# Changing a nanobody against a bacterial AbiEii-family toxin

The target is a bacterial nucleotidyl transferase of the AbiEii/AbiGii toxin family, and the binder is a nanobody.

Target sequence: MDTERFDNSLESRPPTLDDLVELCKSLNNRNVKYIVIGGMAVINAGLPRATVDIDIMVDASADNMENVINALMYLPDKAVKELKVTDVENYTVVKVADEIVIDLMKSACGITYEEANKSIYKVKIQDVEIPFASIELLYKMKQTLREKDKSDLLFLEEKLKNKKNQ

Starting nanobody: QVQLQESGGGLVQAGGSLRLSCAASGTDFSRNDYGWYRQAPGKERELVAGIIGQRVTVYADSVKGRFTISRDNAKNTVYLQMNSLKPEDTAVYYCAVGEFLGPDGDFYPSYWGQGTQVTVSS

A model of the two together, with the target as the first chain:
């Protein structure tokens, strides 16, 4: 008999590409308005590095957040049961710590879902269509003081420079 | 009675790290929600991080990516890991126990610790 997943092990593992695909498949099946941002989006753009979570920008409306909650229920710890439909509106970052960590936010660096949705591109991975933030959007979002973000900024600047020269 | 004892504050240079602890007693620790607040001189007390149940955490914009709240049910302790500290983080930090209420999602503190001073020098 399997032990309850709510024992004292509160650690999450780093997410993989397969985790991202499974998450996005569930989000797509429920028509969630979302954009993959942060580390996973930078990795998709070609920077070889690890990430410790999956960052998702979402439309913070109550209807969309209900769909987000339902989309995360497949995860084994059911951590999303503790999420309220208003948390993403009320707090800047909401972290859902299941087997993997999923960060939810309505905005990043002053850019909301509605603004960001104008600058996405969709990539099909393992037959799942995934909306990623564009290079330009990622650059705008990465202007912080963290050392990891500064490395991402240098990479994104080079991508943007090369794109202009084409 | 419910008691919360903060520890781990102190003086640190900008860019440094501190870990605050909040030991809770007199309550069923695992059944409560917890928050860390801070209050700088002349400012209102503000929630900087909260933990809802066991696995959902929330953060203020001013600390995102730098602070992490966690809990250890075996030790009846809530932690705040503070990295990349800035002079603006200088404040008295308070642990609070309470509930993130219903559909509104607001934190309603029932009890407070006495606070621990964090000072970040430039």
């Amino acid at each position: 008999m399997d032990t309850e997943r709510f024992d004292n092990s509160l650690e999450s593992r780093p997410p993989t590409l397969d985790d991202l695909v499974e998450l996005c498949k569930s989000l797509n099946n429920r028509n969630v308005k979302y954009i993959v941002i942060g580390g996973m989006a930078v990795i998709n753009a070609g920077l070889p590095r690890a990430t410790v979570d999956i960052d998702i920008m979402v439309d913070a409306s109550a209807d969309n957040m209900e769909n987000v909650i339902n989309a995360l229920m497949y995860l084994p710890d059911k951590a999303v049961k503790e999420l309220k439909v208003t948390d993403v509106e009320n707090y800047t970052v909401v972290k859902v710590a299941d087997e993997i960590v999923i960060d939810l936010m309505k905005s990043a660096c002053g850019i909301t879902y509605e603004e960001a949705n104008k600058s996405i591109y969709k990539v099909k991975i393992q037959d799942v269509e995934i909306p990623f933030a564009s290079i330009e959007l990622l650059y705008k979002m990465k202007q912080t003081l963290r050392e990891k973000d500064k490395s991402d900024l240098l990479f994104l600047e080079e991508k943007l420079k090369n794109k202009k020269n084409q | 009675q419910v008691q919360l004892q903060e520890s781990g504050g102190g003086l640190v240079q900008a860019g440094g790290s501190l870990r605050l602890s909040c030991a809770a007693s007199g309550t069923d620790f695992s059944r409560n929600d917890y928050g860390w607040y801070r209050q700088a001189p002349g400012k209102e007390r503000e929630l900087v991080a909260g933990i809802i149940g066991q696995r959902v955490t929330v953060y203020a914009d001013s600390v995102k990516g730098r602070f992490t709240i966690s809990r250890d049910n075996a030790k009846n302790t809530v932690y705040l890991q503070m990295n990349s500290l800035k002079p603006e983080d200088t404040a008295v930090y308070y642990c609070a126990v309470g509930e993130f209420l219903g559909p509104d999602g607001d934190f309603y503190p029932s009890y407070w610790g006495q606070g621990t001073q964090v000072t970040v020098s430039s």

The site combines a helical patch, including target E82 and Y91, with a strand running from V93 to A97. The nanobody lays CDR2 along that strand, while CDR3 reaches toward Y91. Numbering is sequential along each chain, not an antibody scheme. All structures and shifts in binding here are computed, and none has been checked by experiment.

Each mutant is compared with the parent sequence, meaning the best design so far.

(1) R55I/P103N is disfavored by the calculation. In CDR2, R55 forms a salt bridge with target D77 and rests against L10, A79 and A97, while P103 in CDR3 makes a backbone hydrogen bond to target T86. The mutant has no reliable pose. Isoleucine cannot keep the salt bridge, though either change could be responsible.

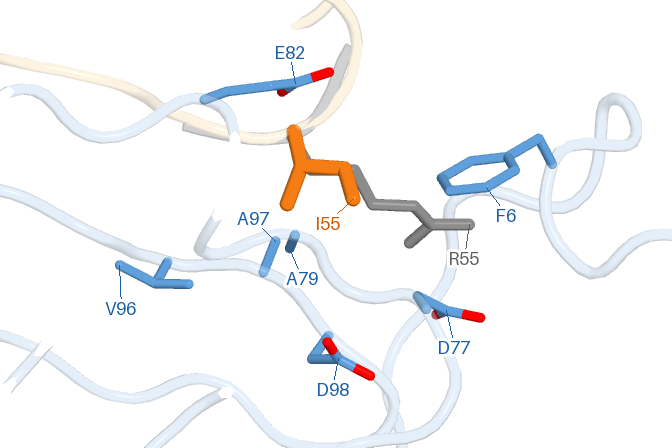
R55I overlaid on the parent pose near D77, A79 and A97, with the old side chain gray, the new one orange and target residues blue. These views use one predicted model apiece and draw its polar contacts as dashes; the text counts only contacts that most of the models share.

(2) With R55Y alone, predicted binding is weaker. No trustworthy placement emerges, but tyrosine lacks arginine's charge and flexibility, which suggests that target D77 prefers a positive partner.

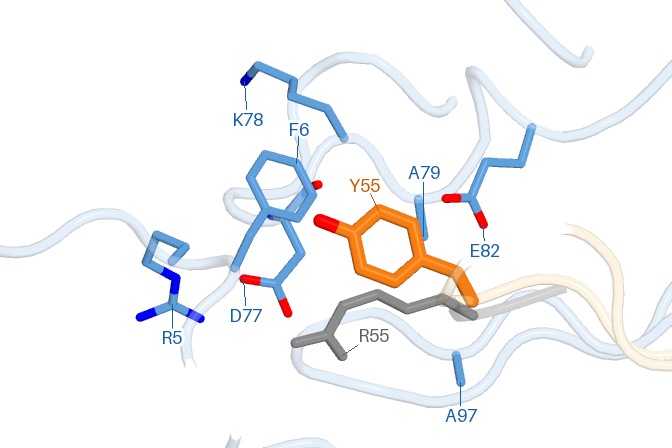
R55Y overlaid on the parent pose near target D77, A79 and E82.

(3) R55V/V56D weakens the modelled interaction. The pose is uncertain. Valine gives up the charge facing target D77, and aspartate puts an acid where V56 lay against target E82, so both changes are plausible liabilities.

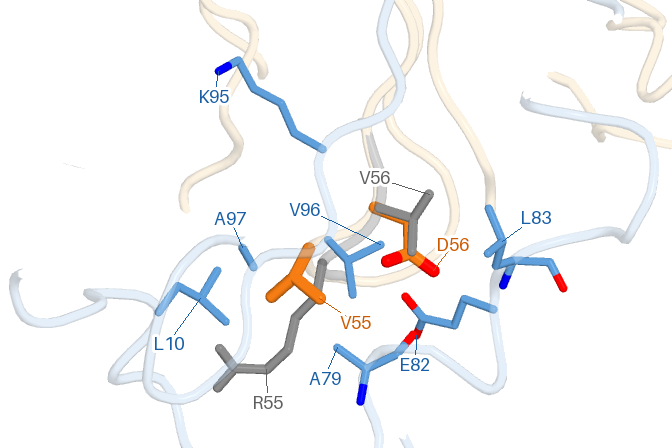
R55V/V56D overlaid on the parent pose near target A79, E82 and V96.

(4) The calculation disfavors Q54R. This CDR2 glutamine hydrogen-bonds to target E82 through its backbone. A positive charge near a glutamate might seem helpful, but the mutant finds no convincing pose, and the contacts do not say why.

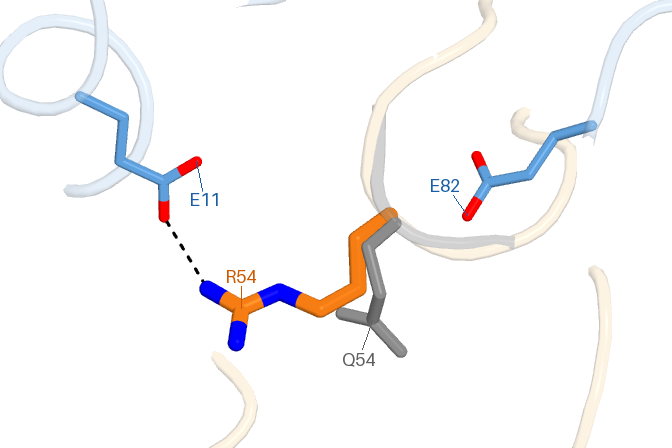
Q54R with target E11 and E82.

(5) Y59W/G105R gives weaker predicted binding. Y59 in CDR2 pairs its backbone with target T92 and V93 and leans on K95, while G105 in CDR3 makes a backbone hydrogen bond to target Y91. Both replacements add bulk and could crowd the interface, although the mutant's placement is too doubtful to tell.

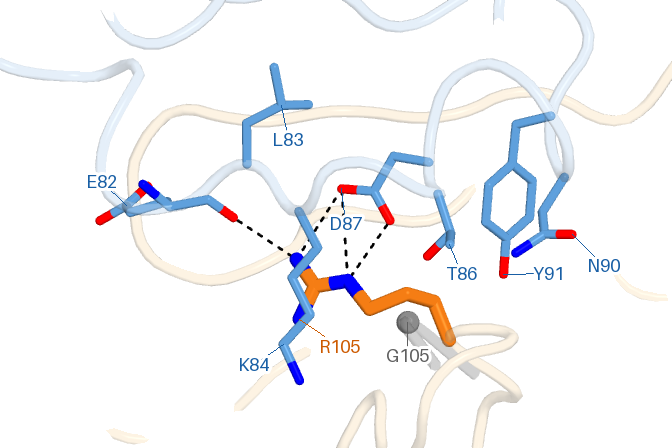
G105R with target D87, N90 and Y91.

(6) V56R/Y59W is also disfavored by the calculation. It replaces the compact valine against target E82 and enlarges the ring beside target K95, leaving no dependable pose. Tryptophan is shared with the previous mutant, but is never tested alone.

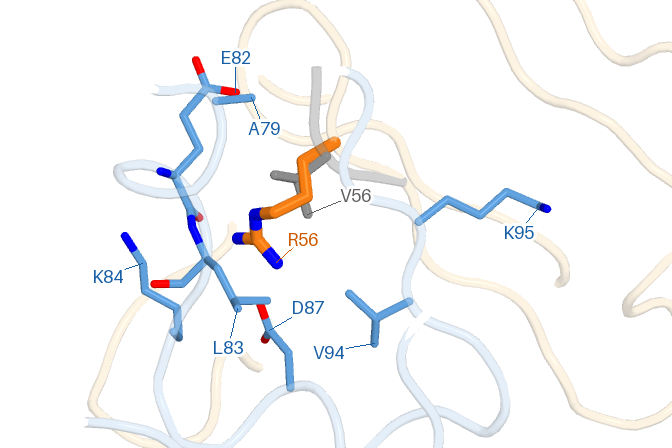
V56R overlaid on the parent pose near target E82, L83 and D87.

(7) With D33R, the modelled interaction gets much stronger. Neither residue at this CDR1 position holds a steady target contact, but the pose shifts. Binder I52 now meets target Y91, the V56 backbone bonds to target E82, and framework K64 forms a salt bridge with target D55. Binder Y59 and D61 let go of target T92. Reversing the charge may suit this acidic surface at a distance. D33R enters the parent sequence.

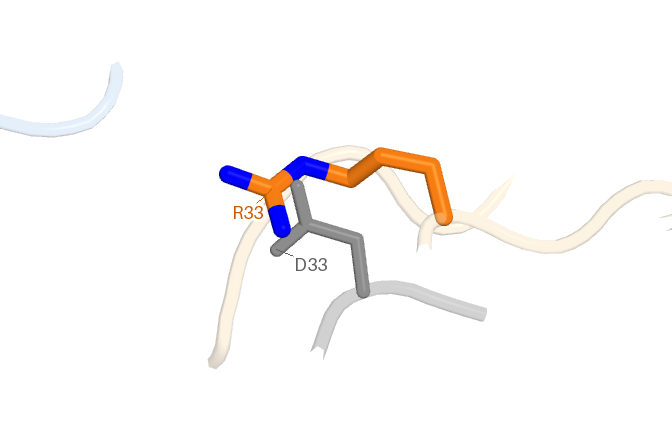
D33R, with no target residue near enough to be drawn.

(8) Predicted binding is weaker for V58I. Valine and the slightly larger isoleucine both sit against target Y91 and V94 from this CDR2 position, so the contacts leave the loss unexplained.

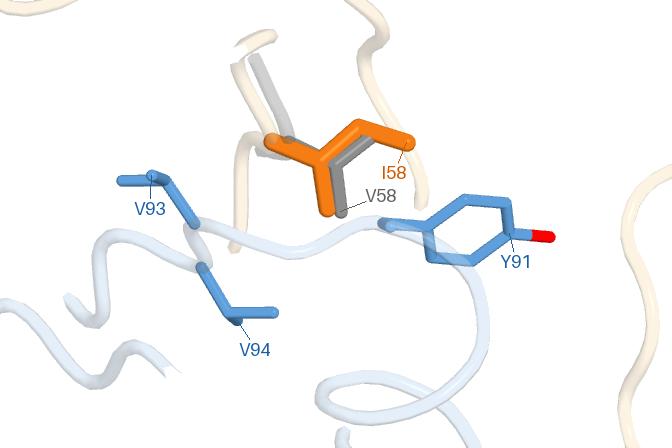
V58I with target Y91, V93 and V94.

(9) R55G/V58M is strongly disfavored by the calculation. Glycine removes the side chain lying against target D77 and A79, and methionine puts a longer, floppier one by Y91 and V94. R55 was close to the like-charged target R5, but any relief is apparently outweighed, and no clear pose remains.

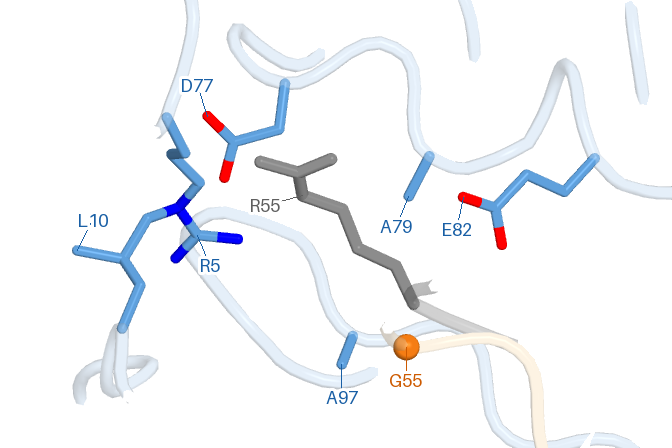
R55G overlaid on the parent pose near target R5, D77 and A79.

(10) G53L makes predicted binding much weaker. The CDR2 glycine only grazes target E82, yet with leucine the nanobody cannot be placed with confidence. This turn probably has little room for a side chain, or needs glycine's backbone freedom.

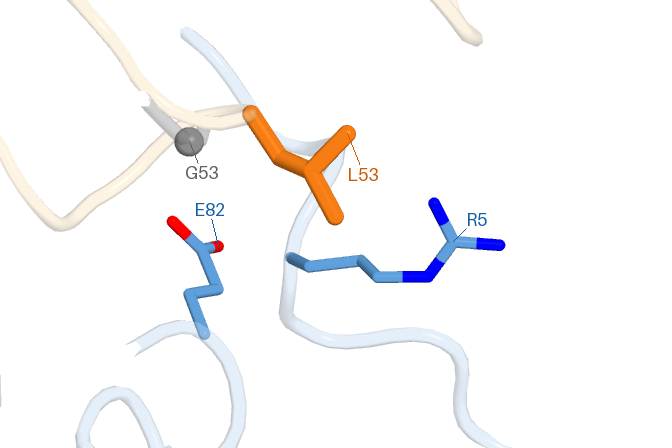
G53L with target R5 and E82.

(11) The calculation favors I52F/L101I. F52 in CDR2 touches target D87 and Y91, as isoleucine did, while position 101 in CDR3 has no lasting contact either way. The pose shifts, and binder R33 gains a salt bridge to target D87, a hydrogen bond to the E82 backbone and contact with K84. Binder Y59 and K64 release target V93, and K64 also leaves target D103. A ring may suit Y91, but neither change is isolated. Both join the parent sequence.

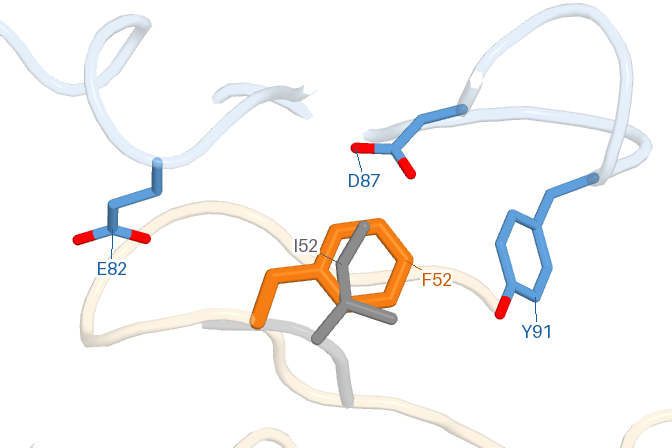
I52F with target E82, D87 and Y91.

(12) For T57S, the modelled interaction gets weaker. Serine keeps this CDR2 position's backbone pairing with target K95, and binder Y59, D61 and K64 even regain contacts around target T92 and V93. The contacts do not account for the result, though branched threonine generally suits a strand better.

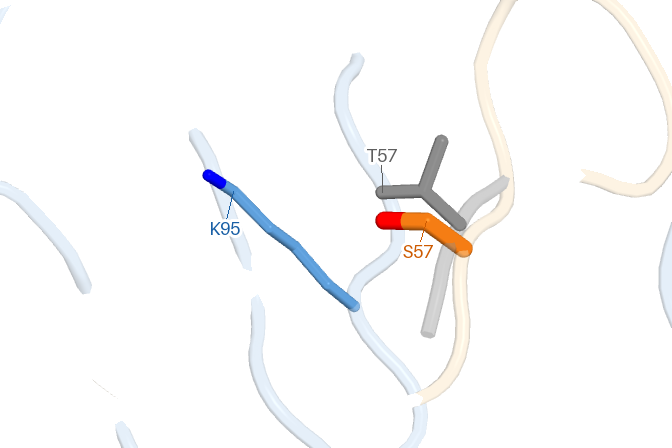
T57S with target K95.

(13) F52I/V58I gives much weaker predicted binding. I58 keeps valine's partners, target Y91 and V94. I52, however, retains target D87 while losing Y91, and the G53 backbone loses a hydrogen bond to target E82. This hints that the ring helps seat CDR2, although V58I may share the blame.

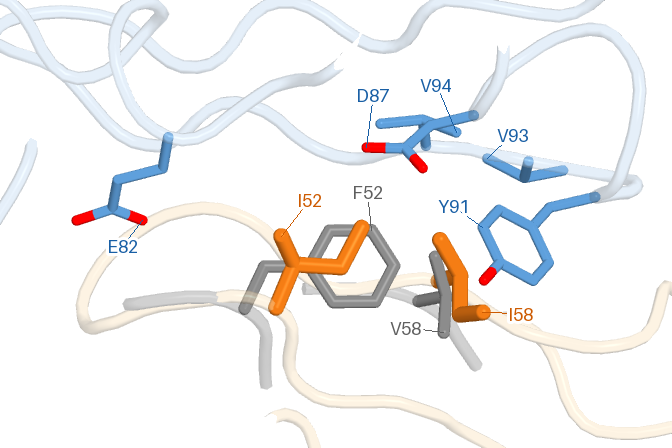
F52I/V58I with target E82, D87, Y91 and V94.

(14) The calculation strongly disfavors V56S. Valine nestles against target E82 and V96 while its backbone bonds to E82, whereas the serine mutant has no credible pose. A small polar side chain probably cannot replace that nonpolar packing.

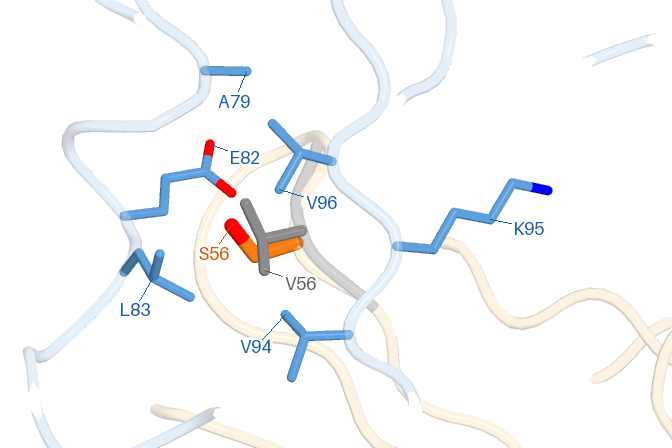
V56S overlaid on the parent pose near target E82, V94 and V96.

(15) R55K leaves predicted binding about the same. Lysine preserves the salt bridge to target D77, the packing against L10 and A79, and the backbone bonds to E82 and A97. A long, positive side chain seems to be what matters. The parent sequence keeps arginine.

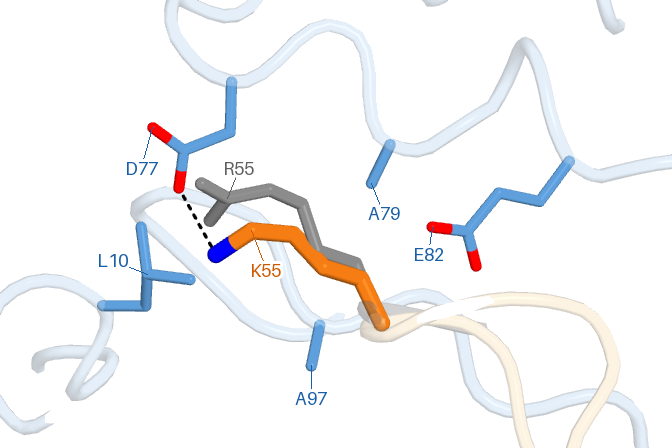
R55K with target L10, D77, A79 and A97.

(16) V58I/F107L strengthens the modelled interaction. I58 again meets target Y91 and V94, and L107 in CDR3 only brushes Y91, as phenylalanine did, so the contacts offer no explanation. V58I was disfavored alone in an earlier parent, so either F107L or the altered background may make the difference. Both changes are carried forward.

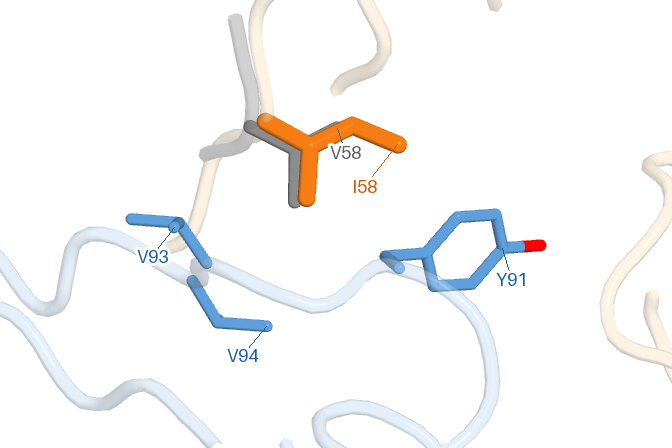
V58I with target Y91, V93 and V94.

(17) Predicted binding is much weaker with F52T/R55H. Threonine removes the ring against target D87 and Y91. Histidine, shorter and mostly uncharged, is a poor substitute for an arginine that reaches target D77 and the S9 backbone. Either could explain why the pose becomes unreliable.

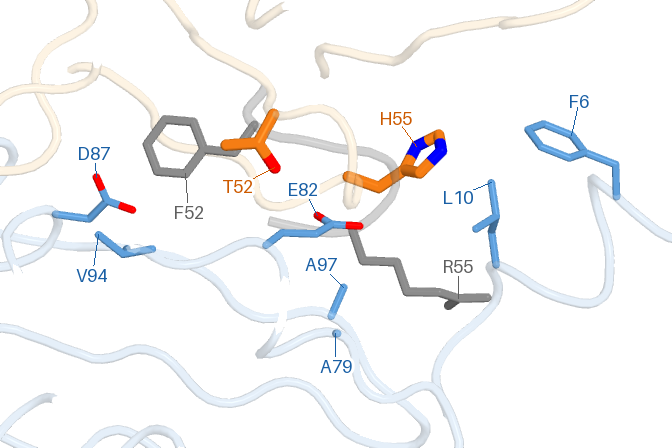
F52T/R55H overlaid on the parent pose near target L10, A79, E82 and D87.

(18) G53S/P103S is strongly disfavored by the calculation. S53 presses against target E82 in place of glycine's backbone hydrogen bond, and binder Q54, R55 and V56 lose their backbone bonds to E82 too. Position 103 loses only a faint touch on target N90. The disrupted turn is the likelier cause, consistent with G53L.

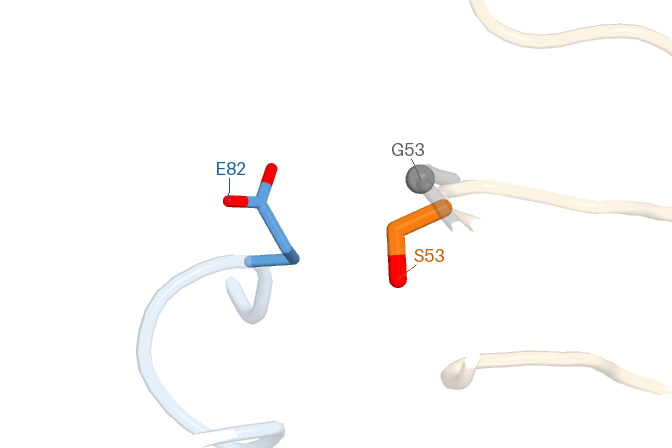
G53S with target E82.

The best design is mutant 16, which carries D33R/I52F/V58I/L101I/F107L. Its predicted binding is much stronger than that of the starting nanobody, and its interface is modelled with confidence.

Final nanobody: QVQLQESGGGLVQAGGSLRLSCAASGTDFSRNRYGWYRQAPGKERELVAGIFGQRVTIYADSVKGRFTISRDNAKNTVYLQMNSLKPEDTAVYYCAVGEFIGPDGDLYPSYWGQGTQVTVSS

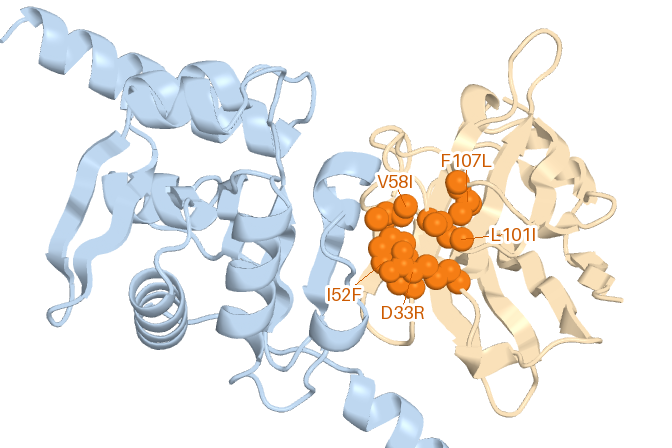
The final complex, with the target pale blue, the binder pale orange and the side chains that differ from the start as orange spheres.

The predictions favor a binder that cradles target E82 with the backbone of CDR2 residues 53 to 56 and pairs with the target strand at K95 and A97. That arrangement does best with glycine at 53, glutamine at 54, valine at 56 and threonine at 57. Position 55 wants arginine or lysine to reach target D77.

Around target Y91, the favored design places aromatic F52 and F100 and a branched, nonpolar residue at 58, where the choice of valine or isoleucine seems to depend on context. Complementary charges complete the modelled interface, with binder R33 facing target D87 and binder E99 facing target K84.

The calculations argue against adding a side chain at 53, removing the positive charge at 55 or making 56 polar. Less certainly, since these come only from paired changes, they also discourage losing the ring at 52 or placing tryptophan at 59.